How does an antibody grip a surface that carries both signs of charge? The target, a zinc ribbon domain-containing protein from Chloroflexota, presents a glutamate-rich helix beside strands that mix basic, acidic and nonpolar side chains. All structures and binding outcomes here are computed predictions, not measurements.

The target sequence is: MMHIRCQRCGWSFTLSQEAVAAALEEVEAQKARHYSLECPHCRKVIKVPVQELRRHRPLSPQPESPPETQDSQE

The starting antibody Fv is: VH: EVQLVESGGGLVQPGGSLRLSCAASGFDTSRYYMHWVRKAPGKGLEWVARINSRTGSTRYADSVKGRFTISADTSKNTAYLQMNSLRAEDTAVYYCSRSMPGYILALDYWGQGTLVTVSS VL: DIQMTQSPSSLSASVGDRVTITCRASQDIDDNLAWYQEKPGKAPKLLIYSANTLESGVPSRFSGSRSGTDFTLTISSLQPEDFATYYCQQYDSSPLTFGQGTKVEIK

Backbone model:
Amino acid sequence: MMHIRCQRCGWSFTLSQEAVAAALEEVEAQKARHYSLECPHCRKVIKVPVQELRRHRPLSPQPESPPETQDSQE
Amino acid sequence: EVQLVESGGGLVQPGGSLRLSCAASGFDTSRYYMHWVRKAPGKGLEWVARINSRTGSTRYADSVKGRFTISADTSKNTAYLQMNSLRAEDTAVYYCSRSMPGYILALDYWGQGTLVTVSS
Amino acid sequence: DIQMTQSPSSLSASVGDRVTITCRASQDIDDNLAWYQEKPGKAPKLLIYSANTLESGVPSRFSGSRSGTDFTLTISSLQPEDFATYYCQQYDSSPLTFGQGTKVEIK
């Protein structure tokens, strides 16, 4: 699980292990420096650095699935 | 070579419906956000909608919410815009464009556009 | 929604001129700003993203800068192919929004 806090509205949410693995696959395939996602509360685009995704990389293979968010309130 | 080809534009009466298609080649749409942007006569660019083709997640401009639906069929490498309850102010050239997941949401490739005219 | 106020609406310039176009965001958008060029009968073309990063293949006479919520596109020495309409666009949050455009015309 990767914890993210929106810098615009303060909303906290998490990326599942599956979402982190899918995001890493995409950014590494594209050689991107960031993965962009929208805050589920205020729609601000949040840039997650690739190195942050790597710190949360799961050890086991993931089923192919789309990145998703799980809402949590701080 | 990246290409986006829009089709399905035409003349339609107010209250009518139209479905636009955006056929993509040179990249896999499942790895990108796909967008629709329109330009009305004598006006500037207006973003309409986007879809994450992998997840199905969508966003819309307020001016089209409830009337327009963006969708994607990754097996055909194609995005769609279903336009219902059309109004005269929806008259525009409609462009398909992309941005990448995990990257800046700037629009790096655009199609040539398809004209939609809503007129009595 | 974030409004993008672009100025001027149009300008006349000669080949070789330095051209500056500005865009102001109604709230902080970080560096989440792009510039596009539109020529008659053609789709827009991405010039600059992240406020100041040139897209691949874009001539170095184009540059972008940011000061707070004020963004600037500069063409250091205008060329005949640069007569076009230019748009800024924020991608900090949905809905994505464009400035109203700046038409650069031959003097």
């Amino acid at each position: 699980m990767m914890h993210i806090r929106c810098q615009r509205c303060g909303w906290s949410f998490t990326l599942s292990q599956e979402a982190v693995a899918a995001a890493l696959e995409e950014v590494e395939a594209q050689k991107a420096r960031h993965y962009s996602l929208e805050c589920p509360h205020c729609r601000k685009v949040i840039k997650v650095p690739v190195q942050e995704l790597r710190r949360h990389r799961p050890l086991s293979p993931q089923p192919e699935s789309p990145p998703e968010t799980q809402d949590s309130q701080e | 070579e990246v290409q986006l080809v829009e089709s399905g534009g035409g003349l339609v009466q107010p209250g009518g419906s139209l479905r636009l298609s955006c056929a993509a080649s040179g990249f896999d749409t499942s790895r990108y956000y796909m967008h629709w942007v329109r330009k009305a006569p004598g006006k500037g660019l207006e973003w309409v909608a986007r879809i994450n083709s992998r997840t199905g997640s969508t966003r819309y401009a307020d001016s089209v919410k409830g009337r327009f639906t963006i969708s994607a069929d990754t097996s055909k490498n194609t995005a769609y815009l279903q336009m219902n309850s059309l109004r005269a102010e929806d008259t525009a050239v409609y462009y398909c464009s992309r941005s990448m997941p995990g990257y800046i949401l700037a629009l790096d490739y655009w199609g040539q556009g398809t004209l939609v005219t809503v007129s009595s | 929604d974030i409004q993008m106020t672009q100025s001027p609406s149009s300008l006349s310039a000669s080949v070789g001129d330095r051209v500056t176009i500005t865009c102001r965001a109604s709230q902080d958008i970080d560096d989440n700003l792009a510039w596009y060029q539109e020529k008659p009968g053609k789709a827009p073309k991405l010039l600059i993203y992240s406020a100041n990063t040139l897209e691949s293949g874009v001539p170095s006479r184009f540059s972008g800068s940011r000061s707070g919520t004020d963004f600037t596109l500069t063409i250091s020495s205008l060329q005949p192919e640069d007569f076009a309409t230019y748009y800024c666009q924020q991608y900090d949050s949905s809905p994505l929004t464009f400035g109203q455009g700046t038409k650069v015309e031959i003097k």

Numbering runs sequentially along each chain, with no antibody scheme. Antibody residues are marked VH or VL, and the others belong to the target. Each trial is compared with the reference, the best design so far, which at first is the starting Fv.

What happens when VH Arg59 in CDR-H2 goes to Asp and VL Tyr91 in CDR-L3 goes to Gly? The pair is predicted to be harmless. VH Arg59 forms a salt bridge with Glu38 and rests against Arg43, while VL Tyr91 only grazes Val45. The variant cannot be placed reliably, so the tie says little about those contacts. The reference stays.

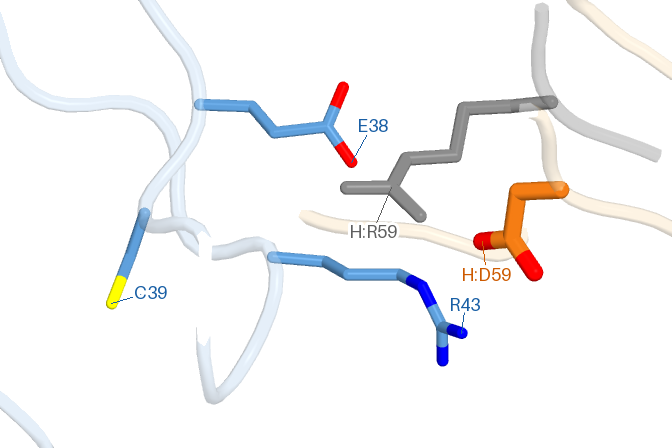
VH Arg59 to Asp is shown with Glu38, Cys39 and Arg43, with the old side chain gray, the new one orange and target residues blue. Throughout, dashed lines are the polar contacts of just the one model drawn; the discussion ignores those that don't recur across predictions.

What about VH Arg31 to Gln in CDR-H1, with VL Asn32 to Gln in CDR-L1? This trial is predicted to be harmful and is dropped. VH Arg31 brushes Glu26, and VL Asn32 hydrogen-bonds to Lys47. Losing a charge or lengthening an amide could each matter, but the new pose is too uncertain to tell.

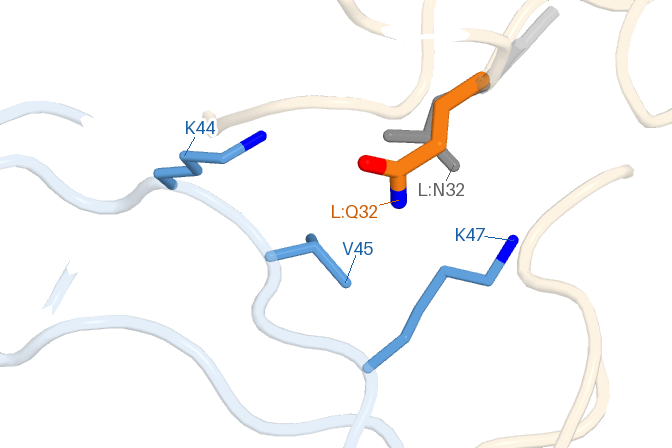
VL Asn32 to Gln is shown with Lys44, Val45 and Lys47.

How does VL Asn32 to His fare alone? It is predicted to be harmless, and the reference stands. The ring trades the Lys47 hydrogen bond for packing against Val45 and Lys47. The pose shifts, and VL Ser94 loses its contacts with Glu38 and Arg43, so gains and losses may cancel.

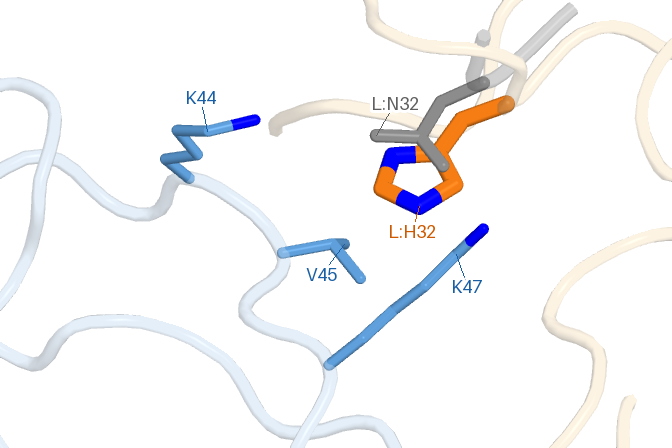
VL Asn32 to His is shown with Lys44, Val45 and Lys47.

What does VH Arg50 to Lys do in CDR-H2? The prediction is neutral, leaving the reference in place. The arginine forms a salt bridge with Glu38. Lysine keeps the charge, but no dependable pose shows whether it keeps the bridge.

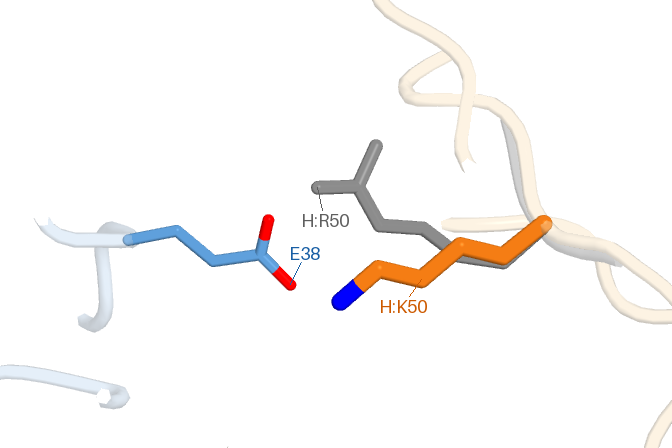
VH Arg50 to Lys, laid onto the earlier pose, is shown with Glu38.

What follows from VH Arg31 to Asn and VH Tyr32 to Glu, both in CDR-H1? Together they are predicted to be harmful and are discarded. VH Arg31 only skims Glu26, and VH Tyr32 has no consistent contact. Making the loop more negative near an acidic helix may cause repulsion, though the variant's placement is unresolved.

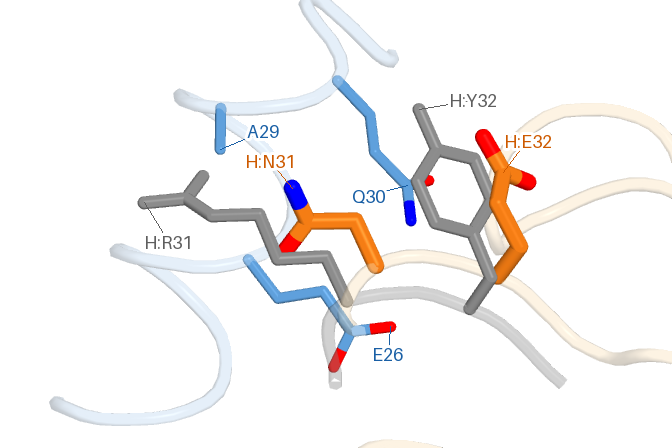
VH Arg31 to Asn and VH Tyr32 to Glu are shown with Glu26, Ala29 and Gln30.

How about VH Thr55 to Ile in CDR-H2, with VH Ala106 to Leu in CDR-H3? The pair is predicted to be very helpful and becomes the reference. VH Thr55 lies against Pro66, yet neither new side chain touches the target consistently. The pose shifts: the VH Arg31 backbone bonds to Gln30, and VH Pro101 packs against Gln30 and makes a backbone hydrogen bond with Ser36. VH Tyr103 loses its bond to Ser36, and VL Asp31 its bridge to Lys47. The larger side chains may reshape the loops, but neither can be credited alone.

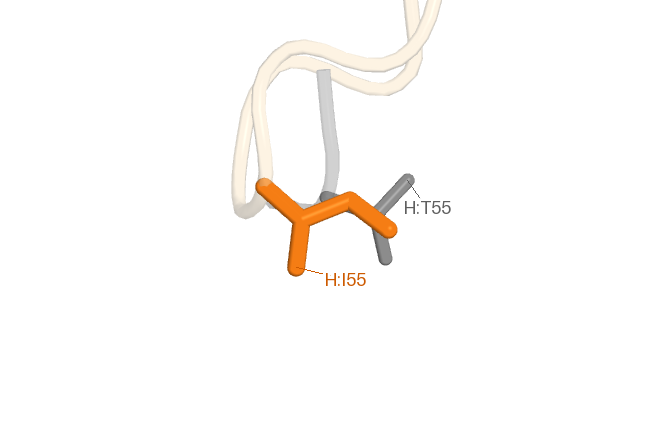
VH Thr55 to Ile is shown with the old binder laid onto the new pose and no target residue close enough to draw.

What is the effect of VL Pro95 to Arg in CDR-L3? It is predicted to be very harmful and is not kept. The proline lightly touches Arg43, the arginine finds no lasting partner, and VL Asp31 regains its bridge to Lys47. These contacts do not explain the loss; proline may be needed to shape the loop.

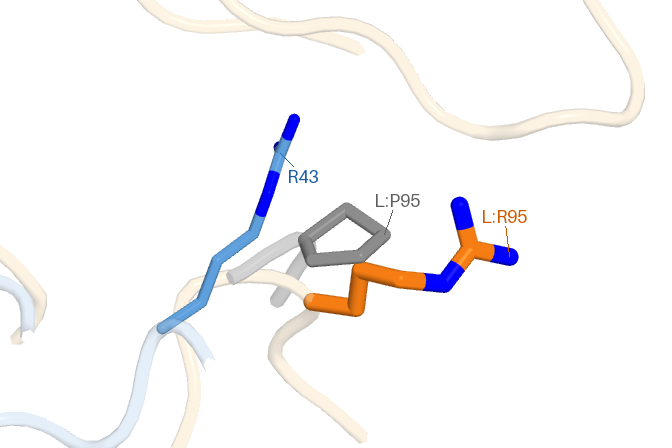
VL Pro95 to Arg is shown with Arg43.

What comes of VH Ile104 to Val in CDR-H3, with VL Asp30 to Tyr in CDR-L1? The combination is predicted to be strongly harmful, so the reference holds. VH Ile104 packs against Ser36, Leu37 and Val45, and VL Asp30 bridges to Lys44. Valine offers less nonpolar surface and tyrosine no charge, but there is no trustworthy pose, and the two effects cannot be separated.

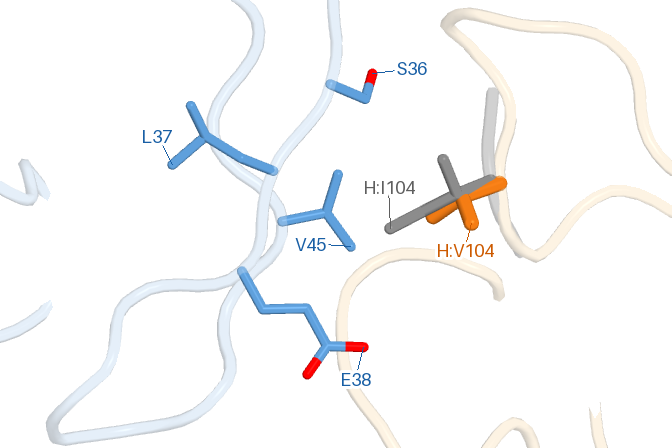
VH Ile104 to Val, laid onto the earlier pose, is shown with Ser36, Leu37, Glu38 and Val45.

How does VH Arg31 to Tyr perform? This substitution is predicted to be helpful and is carried forward. The backbone bond to Gln30 remains, and the ring now lies against Glu26 and Ala29, probably adding useful contact with the helix. Meanwhile, Glu26 exchanges a salt bridge with VH Arg54 for a hydrogen bond with VH Asn52.

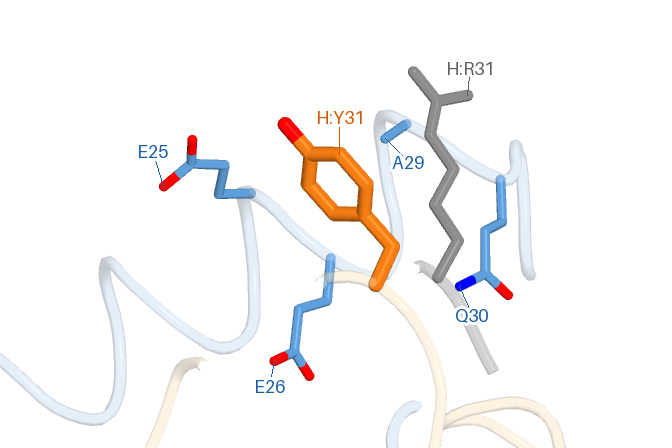
VH Arg31 to Tyr is shown with Glu25, Glu26, Ala29 and Gln30.

What if VH Gly56 in CDR-H2 goes to Ser and VL Asp92 in CDR-L3 goes to Thr? The result is predicted to be very harmful, and both are dropped. VH Gly56 has no regular contact, whereas VL Asp92 bridges to Arg8 and Lys44 and bonds backbone to backbone with Val45. The missing charge is a plausible cause, although the pose is uncertain and the glycine could matter too.

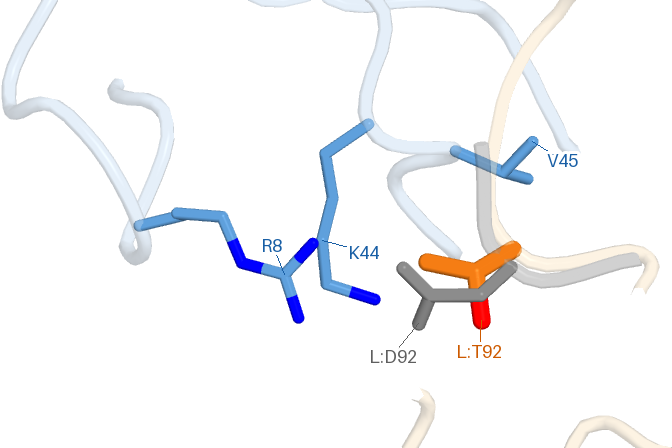
VL Asp92 to Thr, laid onto the earlier pose, is shown with Arg8, Lys44 and Val45.

What about VH Asn52 to Leu in CDR-H2, with VL Pro95 to Trp? This pair is predicted to be severely harmful and is set aside. Leucine cannot reproduce the asparagine's hydrogen bond to Glu26, and bulky tryptophan replaces the proline beside Arg43. No reliable pose emerges, and either substitution could be responsible.

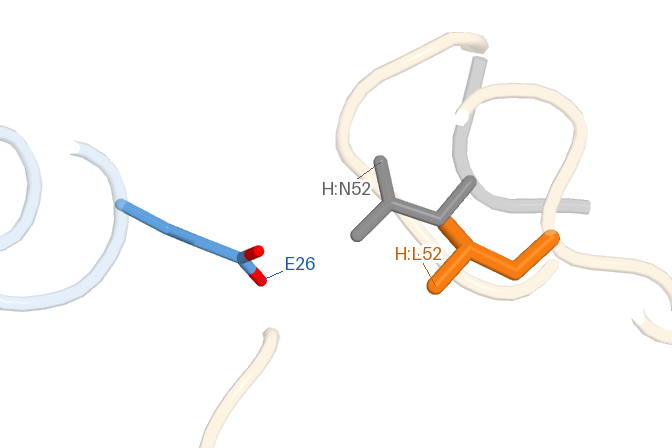
VH Asn52 to Leu is shown with Glu26.

What does VH Arg54 to Asp do in CDR-H2? The prediction is strongly harmful, and arginine stays. It bridges to Glu25 and packs against Glu26, while aspartate holds no steady contact, presumably because these acids repel it. VH Tyr32, Asn52 and Pro101 also lose contacts, which gains at VH Ile104 and VL Asn32 apparently cannot offset.

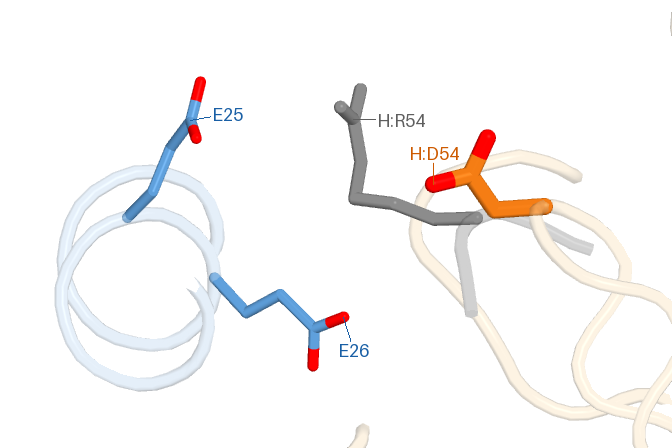
VH Arg54 to Asp is shown with Glu25 and Glu26.

And VL Asp92 to Ser on its own? It is predicted to be very harmful and is rejected. The backbone bond to Val45 survives, but both salt bridges vanish. As the pose shifts, VL Asp28 lets go of Arg8 and VL Asp30 of Lys44. This carboxylate seems to anchor its neighbours too, which also fits the threonine result.

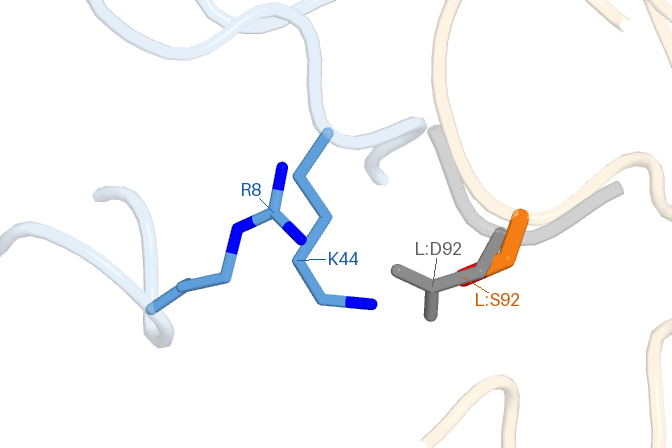
VL Asp92 to Ser is shown with Arg8 and Lys44.

What happens with VH Asn52 to Lys and VL Asn32 to Asp? The pair is predicted to be highly helpful and becomes the reference. VH Lys52 replaces a hydrogen bond to Glu26 with packing and a salt bridge. VL Asp32 bridges to Lys47, which the asparagine now only grazes. The VH Gly102 backbone gains bonds to Gln30 and His34, and VH Tyr103 meets His34, while VH Arg54 and Pro101 lose some packing. Matching charges on both sides probably explains the gain, though each substitution's share is unknown.

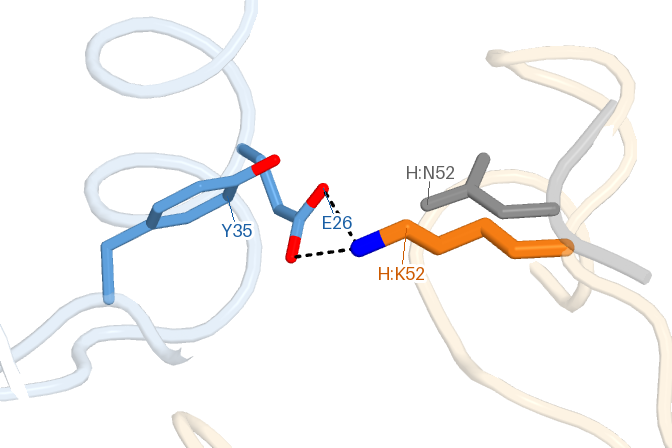
VH Asn52 to Lys is shown with Glu26 and Tyr35.

How does VH Tyr31 to Arg fare with VL Asp30 to Tyr? The pair is predicted to be harmless, and the reference is retained. VH Arg31 turns a hydrogen bond with Glu25 into a salt bridge but gives up packing on Glu26 and Ala29. VL Tyr30 leans on Lys44 in place of bridges to Arg8 and Lys44, and VH Gly102 loses its Gln30 bond. The exchanges may balance, and tyrosine at VL 30 is evidently tolerable in this setting.

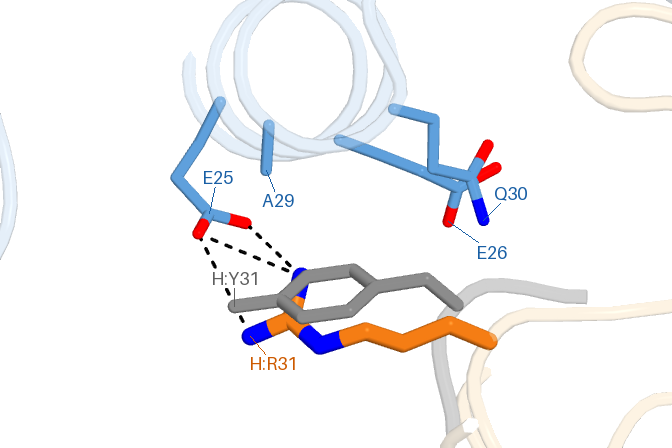
VH Tyr31 to Arg is shown with Glu25, Glu26, Ala29 and Gln30.

The best design overall carries VH Arg31 to Tyr, Asn52 to Lys, Thr55 to Ile and Ala106 to Leu, plus VL Asn32 to Asp. It is predicted to bind far better than the start, with a confidently modelled interface.

Its sequence is: VH: EVQLVESGGGLVQPGGSLRLSCAASGFDTSYYYMHWVRKAPGKGLEWVARIKSRIGSTRYADSVKGRFTISADTSKNTAYLQMNSLRAEDTAVYYCSRSMPGYILLLDYWGQGTLVTVSS VL: DIQMTQSPSSLSASVGDRVTITCRASQDIDDDLAWYQEKPGKAPKLLIYSANTLESGVPSRFSGSRSGTDFTLTISSLQPEDFATYYCQQYDSSPLTFGQGTKVEIK

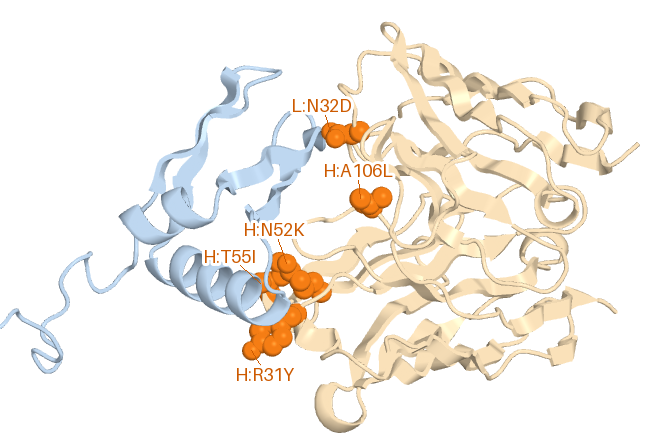
The final complex is shown with the target pale blue, the binder pale orange and the substituted side chains as orange spheres.

For this target, the predictions favor positive side chains at VH 52 and 54, facing Glu26 and Glu25, and a tyrosine at VH 31 against the same helix. VH Arg50 and Arg59 pair with Glu38, though their necessity is unsettled. Opposite Arg8, Lys44 and Lys47, they favor aspartates at VL 92 and 32, with VL 30 more flexible. CDR-H3 supplies backbone hydrogen bonds and, through VH Ile104 and Leu105, nonpolar packing around Val45. Larger nonpolar residues at VH 55 and 106 are favored as a pair. The changes to avoid are adding acids near the acidic helix, removing the charge at VL 92 and replacing VL Pro95 with a large side chain.